Substitutions in an antibody Fv directed at cytochrome b5

The target was cytochrome b5 from Bacteroidota, possibly a single domain of the protein: MTDLPVFTRSQLALRNGQDKPQIWVAYKGIIYDVTESRLWRNGKHYEHWAGQDLTEELADAPHTAVVFEKFVAVGKLG

The starting Fv, with heavy (HC) and light (LC) chains each numbered sequentially: VH: EVQLVESGGGLVQPGGSLRLSCAASGFTLSNSFMHWVRQAPGKGLEWVAEFDGIQNNKYYADSVKGRFTISADTSKNTAYLQMNSLRAEDTAVYYCARDGDVDITLLIPKGIAYWGQGTLVTVSS VL: DIQMTQSPSSLSASVGDRVTITCRASQSVFSLLAWYQQKPGKAPKLLIYSASTLHSGVPSRFSGSRSGTDFTLTISSLQPEDFATYYCQQLFGASYTFGQGTKVEIK

Predicted structure:
């Protein structure tokens, strides 16, 4: 079990590539660092914005969850 | 084999318009990240525009925003750069280019690995 | 836009020399930086991407490194075919800006 730090929704929201340079997305309680992903350039992936919990927005796109497994988990959403 | 062939360069007056074409072979535009990069005579490289063929996003340098439009015709596998309101400072060799092969595990940008030969655009009265 | 400042703008070197070119980003671009070589009348060639990863077919005498917003291209032993102009390019921002270039000339 990795001890991941806990971040608030406000702390996550800053990691949108605009307020802070990092680009983070939460999915099913885990925050993933997608900063260097081509598909999240400028904090956007299709119609979805980084810096938020996208669990419900991506509920009907299960292959997207597999894509997050390829990124580094940086924290848990509190 | 990836090949990119630019065409449509030439002499144009200030305020005029020109459309550059980039015929692509060896890959499909709908799965690629395509760029236009220009180089004024004796000067360095300037990134102009990108077409994200996966998400259908378009990006432009501030110097051309509002005047240039990047597009693609997937039925012809051809990218375009529509250049309007041309100025003398737009004089350059224009390269069509593609990103390197995508790392399917991380999708990290791999730089611009494939370049055409360039086409010269001269904006002069 | 993120500005990329290369130094030096030009340098003279001999075959066999170790050559170092630097590129500084005006803000963090993480490791999303590429290096290119361009010879007169030719399109650029990709040398390095992700700050330090050699592109396929690039000789091992080329290497790249990162320290924060500072990036370095090193040619460990300069060869006659390495006299060219070198550019960095950041691949993070909305605009994928290039540095102004560094011309490497024979001494």
């Amino acid at each position: 079990m990795t001890d991941l730090p806990v971040f608030t929704r406000s702390q996550l929201a800053l990691r949108n590539g605009q307020d802070k340079p990092q680009i983070w997305v939460a999915y099913k309680g885990i925050i993933y660092d997608v900063t260097e992903s081509r598909l999240w350039r400028n904090g956007k992936h299709y119609e979805h914005w980084a810096g938020q919990d996208l669990t419900e927005e991506l509920a009907d796109a299960p292959h997207t969850a597999v894509v997050f497994e390829k990124f580094v988990a940086v924290g848990k959403l509190g | 084999e990836v090949q990119l062939v630019e065409s449509g360069g030439g002499l144009v007056q200030p305020g005029g318009s020109l459309r550059l074409s980039c015929a692509a072979s060896g890959f499909t535009l709908s799965n690629s990240f395509m760029h236009w990069v220009r180089q004024a005579p004796g000067k360095g490289l300037e990134w102009v525009a990108e077409f994200d063929g996966i998400q259908n996003n378009k990006y432009y340098a501030d110097s051309v925003k509002g005047r240039f439009t990047i597009s693609a015709d997937t039925s012809k596998n051809t990218a375009y750069l529509q250049m309007n309101s041309l100025r003398a400072e737009d004089t350059a060799v224009y390269y069509c280019a593609r990103d390197g092969d995508v790392d399917i595990t991380l999708l990290i940008p791999k730089g611009i690995a494939y370049w055409g030969q360039g086409t010269l655009v001269t904006v002069s009265s | 836009d993120i500005q990329m400042t290369q130094s030096p703008s030009s340098l003279s070197a001999s075959v066999g020399d170790r050559v170092t070119i630097t590129c500084r980003a005006s803000q963090s671009v993480f490791s999303l930086l590429a290096w290119y070589q361009q010879k007169p009348g030719k399109a650029p060639k990709l040398l390095i991407y992700s700050a330090s990863t050699l592109h396929s077919g690039v000789p091992s005498r080329f290497s790249g490194s990162r320290s924060g917003t500072d990036f370095t291209l090193t040619i460990s032993s300069l060869q006659p075919e390495d006299f060219a102009t070198y550019y960095c390019q950041q691949l993070f921002g909305a605009s994928y800006t290039f540095g102004q270039g560094t011309k490497v000339e024979i001494k």

All structures and binding outcomes described here were predicted by computation, and none was measured.

1. Predicted binding after LC F30->V and LC S95->W remained comparable to that of the starting design. LC F30 had lain against target P21, Q22, T35 and E36, while LC S95 only grazed target R41. The variant could not be placed on the target with confidence, so the fate of these contacts was unknown and the tie said little about either position. The starting design remained the current lead.

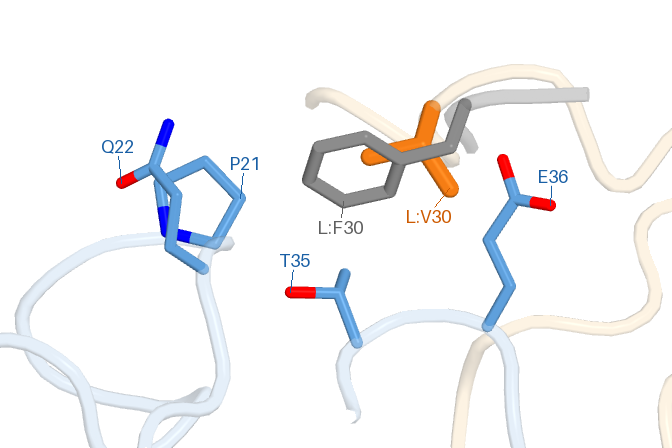
LC F30->V beside target P21, Q22, T35 and E36, with the old side chain in gray, the new one in orange and target residues in blue. In every panel, a dashed line is a polar contact in that particular model; the description keeps to bonds found in a majority of the models.

2. HC L106->I left computed binding level with the current lead. The leucine, in CDR-H3, had packed against target K70. The β-branched isoleucine kept that contact, reached target F71 and made a backbone hydrogen bond to target S37. Nearby, HC D103 gained a salt bridge and HC T105 a hydrogen bond to target K70, and HC I108 settled against target E36. However, HC Q55 lost its hydrogen bond to the target L39 backbone and its packing on target Y46. Gains in one loop apparently offset losses in another, and the substitution was not adopted.

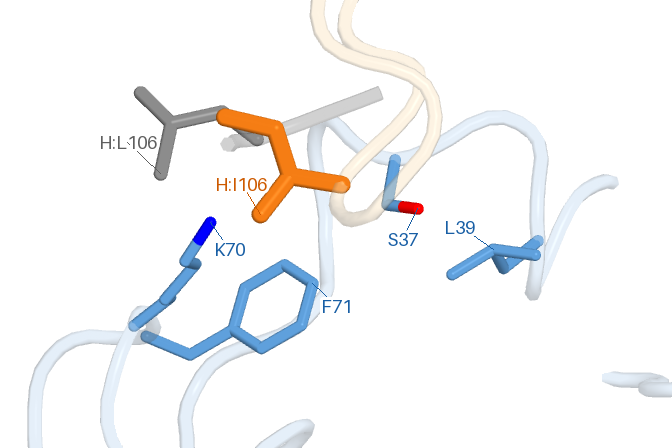
HC L106->I with target S37, L39, K70 and F71.

3. Swapping in HC D99->T, HC T105->I, LC S31->E and LC F92->Y gave a weaker predicted binder, with no reliable pose. HC D99 had formed a salt bridge with target R38, which threonine could not replace. LC S31 had made a backbone hydrogen bond to target E36, so a glutamate there risked charge repulsion. HC T105 and LC F92 had been only marginally in contact. Either charge change could have contributed, but neither was tested alone, and the current lead stood.

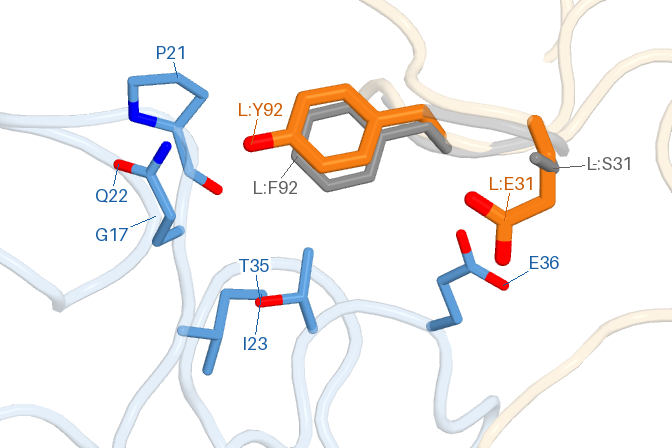
LC F92->Y and LC S31->E laid onto the earlier design's pose, with target P21, T35, E36 and their neighbors.

4. With HC L106->I and HC L107->Q together, predicted binding improved. HC I106 made the same contacts as in design 2. HC Q107, like the leucine before it, packed on target L39 and formed a main-chain hydrogen bond with the backbone of target R38. Elsewhere, HC I54 came against target L39, HC D99 packed on target R38, and HC D103 paired with target K70. Since the isoleucine alone had been neutral, the glutamine seemed to make the difference, at least in this pairing. Its methylenes could still cover a leucine, while its amide may have better suited the charged surroundings. This became the current lead.

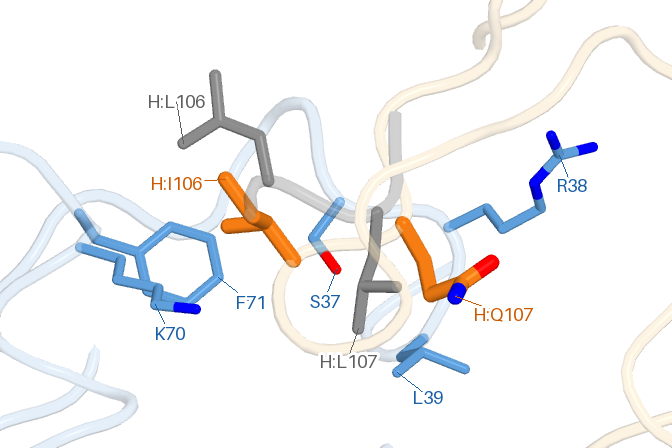
HC L107->Q and HC L106->I with target S37, R38, L39, K70 and F71.

5. LC A94->S moved computed binding up from the current lead. Both alanine and serine at this CDR-L3 position made a backbone hydrogen bond to target R41, and no other contact changed, so the contacts did not explain the gain. A small hydroxyl was at least chemically reasonable beside the polar target R41 and N42. The serine was carried forward.

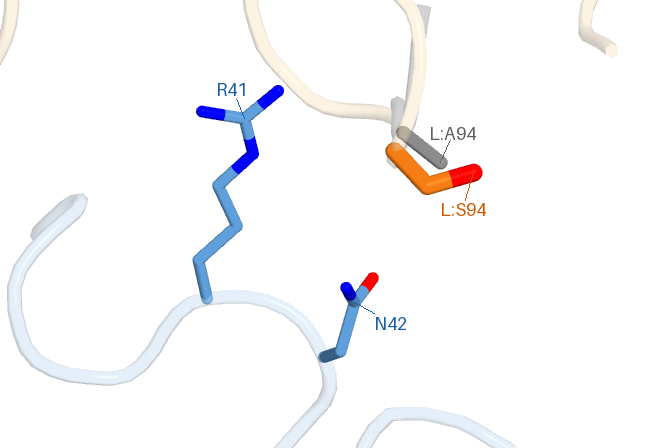
LC A94->S with target R41 and N42.

6. Introducing HC F33->Y, HC P109->G, LC L32->Y and LC S94->N produced a far weaker predicted binder that could not be docked convincingly. HC F33 and HC P109 had both packed on target R38, LC L32 on target E36, and the backbone of LC S94 had bonded to target R41. Glycine may have loosened CDR-H3 while removing a packing surface, and tyrosine may have been too large against target E36. The damage could not be assigned to any one substitution, and none was kept.

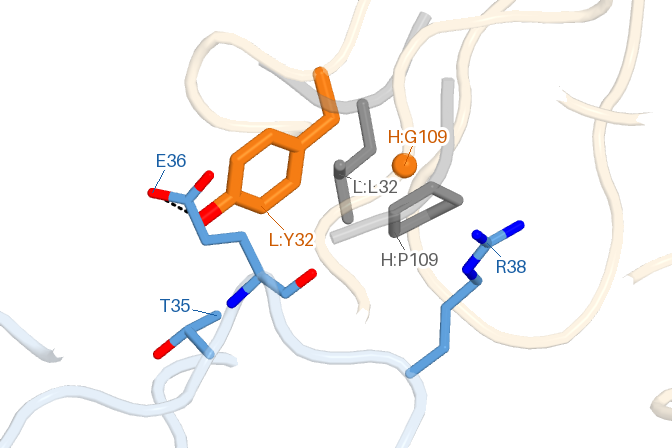
LC L32->Y and HC P109->G with target T35, E36 and R38.

7. Modelled binding after HC I54->L, HC Q55->M, HC I108->L and LC S31->T deteriorated sharply. HC L54 only brushed target L39, where the isoleucine had packed. HC M55 still lay against target L39 and Y46 but, lacking an amide, gave up the glutamine's hydrogen bonds to target H45 and the L39 backbone. The HC D103 salt bridge to target K70 and a hydrogen bond from HC Q107 to target R38 also went. In return, HC L108 stayed on target E36, LC T31 added packing and hydrogen bonding to that glutamate, and HC E50 gained a salt bridge to target R38. The lost polar contacts plausibly outweighed these, and the current lead was unchanged.

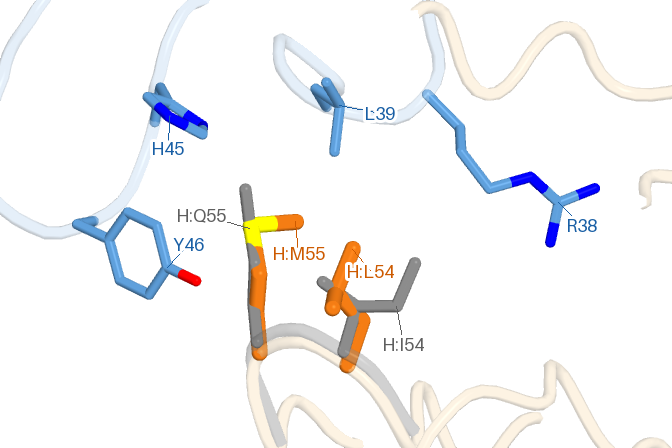
HC Q55->M and HC I54->L with target R38, L39, H45 and Y46.

8. HC I54->V, HC Y59->R, HC I106->T and LC F92->L brought predicted binding down. The shorter HC V54 no longer held target L39, and neighboring HC Q55 lost its grip on that residue too. HC R59 hydrogen-bonded to target N42 in place of the tyrosine's packing on target R41, and HC E50 exchanged its salt bridge to target R41 for one to R38. HC T106 preserved the isoleucine's contacts, and LC L92 gained packing and a backbone hydrogen bond at target R41. The retreat from target L39 and a new positive charge near target R41 were both possible causes. The design was set aside.

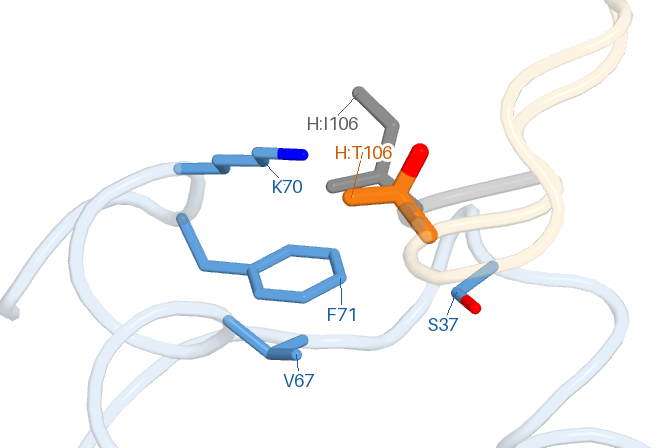
HC I106->T with target S37, V67, K70 and F71.

9. Swapping in HC D99->Q, LC F30->Y, LC L32->Y and LC S94->R left a much weaker predicted binder, without a trustworthy pose. The glutamine removed the charge that had paired with target R38, and the arginine put a positive charge where LC S94 had bonded to target R41. Both tyrosines added bulk where CDR-L1 had packed on target E36. Any of these might have hurt, and the current lead was retained.

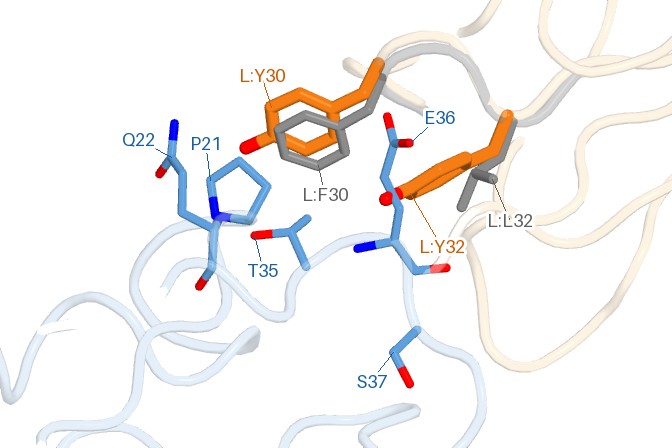
LC F30->Y and LC L32->Y laid onto the earlier design's pose, with target P21, Q22, T35, E36 and S37.

10. With LC F30->Y alone, predicted binding deteriorated. The tyrosine kept target T35 and E36 but lost the phenylalanine's contacts with target P21 and Q22. LC S31 lost its backbone hydrogen bond to target E36, and HC D99 and HC Q107 stopped packing on target R38, with only LC F92 on target T35 as compensation. The site apparently accommodated the added hydroxyl poorly, shifting the ring and its neighbors. The phenylalanine stayed.

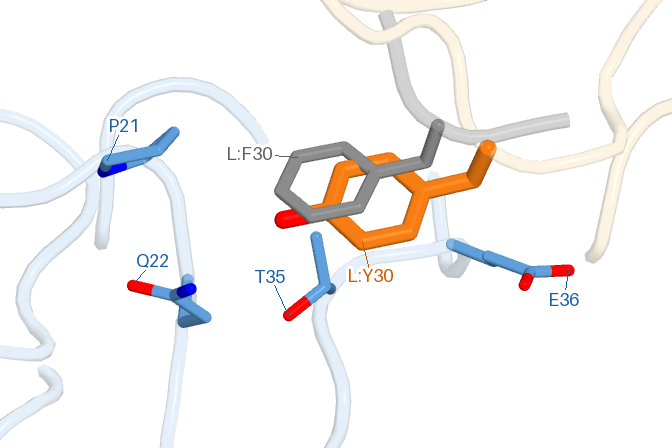
LC F30->Y with target P21, Q22, T35 and E36.

11. HC F33->Y, HC H35->D and LC H55->Q put computed binding above the current lead. HC Y33 packed on target R38 as the phenylalanine had, and neither of the other positions made steady target contact before or after. HC E50 gained a salt bridge and HC G100 a backbone hydrogen bond to target R38, while HC Q55 bonded to the target Y46 backbone. Against this, HC Q55 lost packing on target L39, and target R38 lost HC D99 packing and a hydrogen bond from HC Q107. The aspartate may have made the surroundings more hospitable to arginine, but its effect was not isolated. All three substitutions were carried forward.

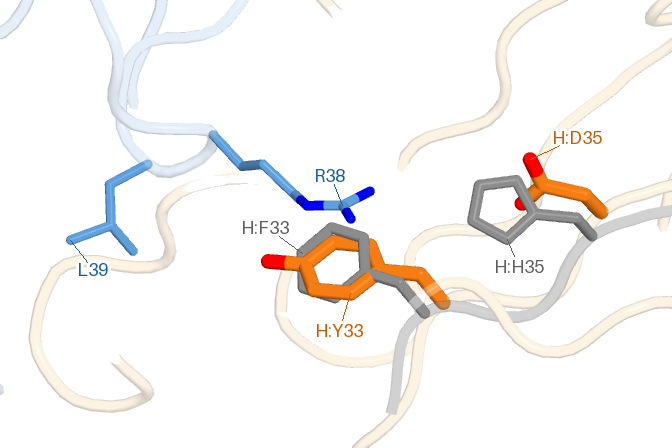
HC F33->Y and HC H35->D with target R38 and L39.

12. Introducing HC T28->S, HC N57->D, HC I104->P and LC S95->T gave a stronger predicted binder. None of these positions engaged the target firmly: HC P104 just grazed target L39, and LC T95 lost the serine's faint contact with target R41. Elsewhere, HC I54 gained a backbone hydrogen bond to target Y46, LC S31 one to target E36, and LC S94 a hydrogen bond to target N42. HC G100 and HC D101 let go of target R38, and HC T105 stopped packing on target K70. The benefit was presumably indirect, perhaps from proline stiffening CDR-H3 or added negative charge facing a basic surface. This became the current lead.

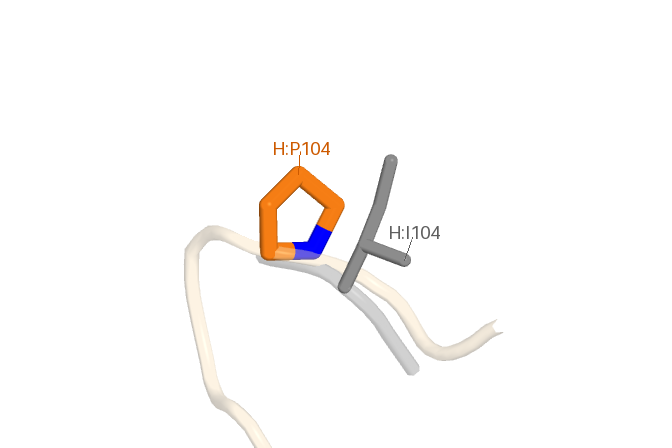
HC I104->P, with no target residue near enough to be drawn.

13. Predicted binding after LC G93->E deteriorated. The glutamate kept the glycine's backbone hydrogen bond to target R41 but formed no salt bridge with it. HC I54 and HC Q55 lost their hydrogen bonds to target Y46, while HC Q55, G100 and D101 picked up polar contacts with target R38. A side chain here may have nudged the whole Fv away from target Y46. The glycine was kept.

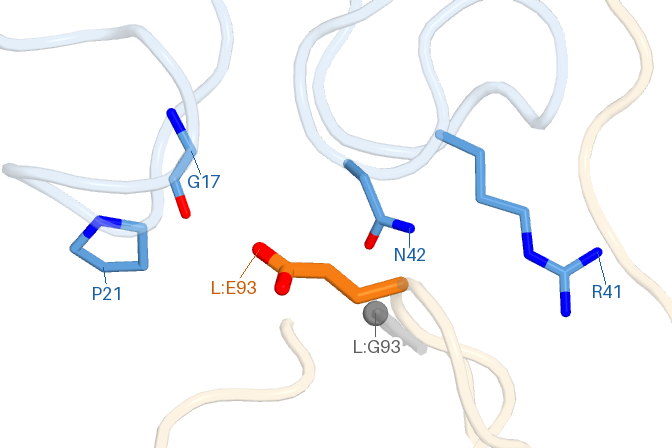
LC G93->E with target G17, P21, R41 and N42.

14. HC Y33->R, LC F30->L, LC G93->R and LC Y96->E sent computed binding far below the current lead, and no dependable pose emerged. Aromatic rings had been removed throughout the interface: HC Y33 from target R38, LC F30 from the patch around target P21, and LC Y96 from target R38 and R41, the latter also its hydrogen-bond partner. The new arginines also sat where the binder had faced target R38 and R41, making repulsion plausible. Individual effects could not be separated, and nothing was carried forward.

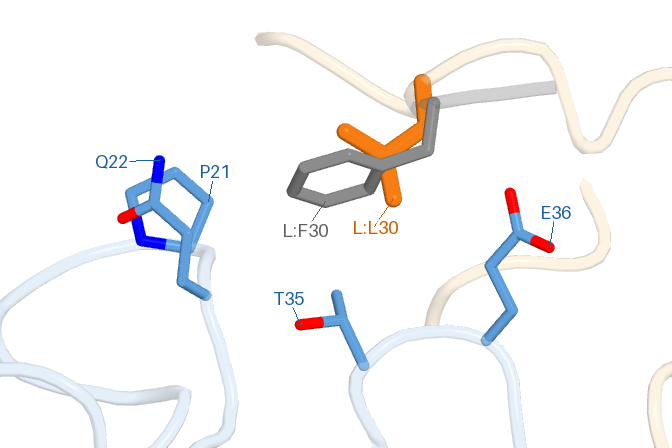
LC F30->L with target P21, Q22, T35 and E36.

15. Swapping in HC Y33->T made for a far weaker predicted binder. Threonine still touched target R38, and HC Q55 and HC Q107 even gained contacts, so the contact pattern alone did not account for the drop. Most likely a small side chain could not replace the broad aromatic face, which can offer an arginine a cation-π interaction. The current lead stood.

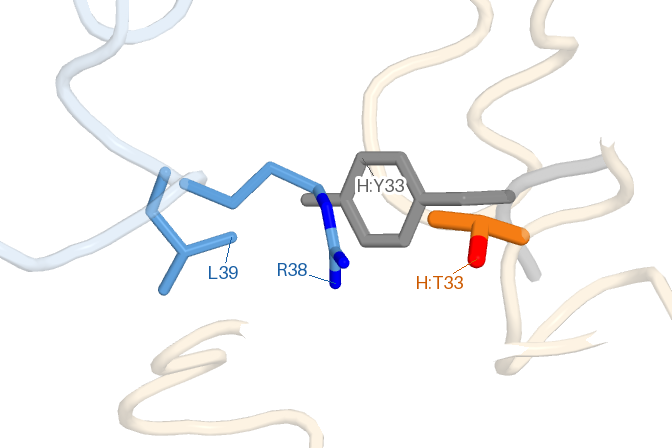
HC Y33->T with target R38 and L39.

16. With HC Y33->R, predicted binding deteriorated markedly. The arginine packed on target R38 but brought a like charge close to it, and HC D103 lost its salt bridge to target K70. Added contacts from HC Q55, D99 and T105 did not compensate. Repulsion probably contributed, but because neutral threonine had also fared badly, loss of the ring was the likelier common cause. The tyrosine was retained.

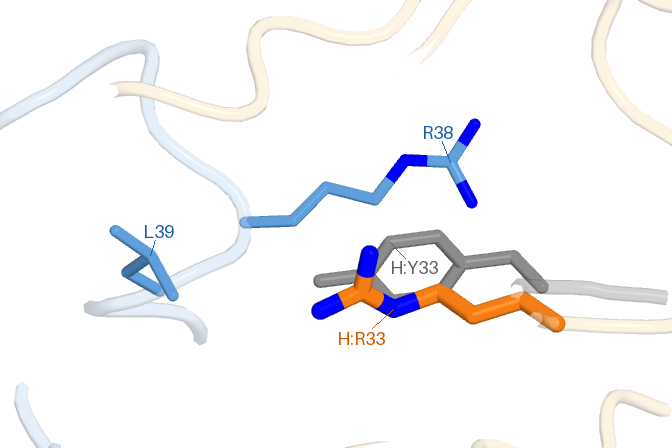
HC Y33->R with target R38 and L39.

Design 12 was the best overall, with a confidently modelled interface and predicted binding far better than at the start. It carried HC T28->S, F33->Y, H35->D, N57->D, I104->P, L106->I and L107->Q, together with LC H55->Q, A94->S and S95->T.

Its sequence was: VH: EVQLVESGGGLVQPGGSLRLSCAASGFSLSNSYMDWVRQAPGKGLEWVAEFDGIQNDKYYADSVKGRFTISADTSKNTAYLQMNSLRAEDTAVYYCARDGDVDPTIQIPKGIAYWGQGTLVTVSS VL: DIQMTQSPSSLSASVGDRVTITCRASQSVFSLLAWYQQKPGKAPKLLIYSASTLQSGVPSRFSGSRSGTDFTLTISSLQPEDFATYYCQQLFGSTYTFGQGTKVEIK

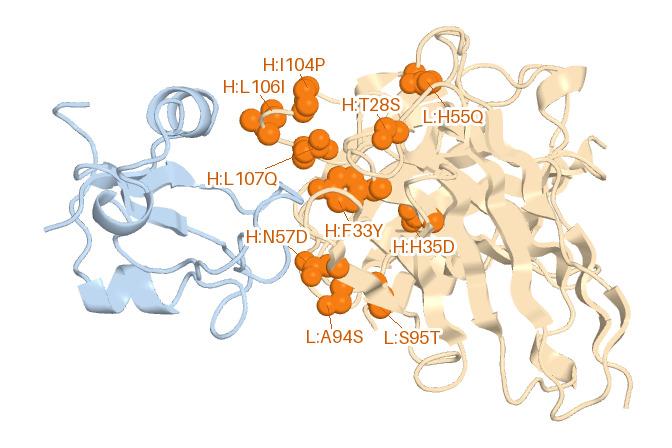
The final complex, with the target in pale blue, the binder in pale orange and side chains that differ from the start as orange spheres.

Taken together, the predictions favored a binder that surrounded target R38 and R41 with acids and rings. HC E50 and D99 supplied the salt bridges, and HC Y33, Y59 and P109 and LC Y96 the packing, with the clearest evidence for an aromatic at HC 33. Small residues, LC G93 and S94, suited the backbone approach to target R41. Around target L39 and Y46, the favored arrangement was HC I54 with glutamines at HC 55 and 107, able both to pack and to hydrogen-bond. Target K70 and F71 were met by the hydrophobic HC I106, with acidic HC D103 and polar HC T105 engaging the lysine. At the patch from target P21 to E36, LC F30 was preferred to tyrosine, with LC S31 and L32 and HC I108 against the glutamate.

The predictions argued against threonine or arginine at HC 33, tyrosine at LC 30 and glutamate at LC 93. Less directly, since these changes came in groups, they also disfavored removing the HC D99 charge or the HC Q55 amide, enlarging LC L32, and adding positive charge opposite the target's arginines.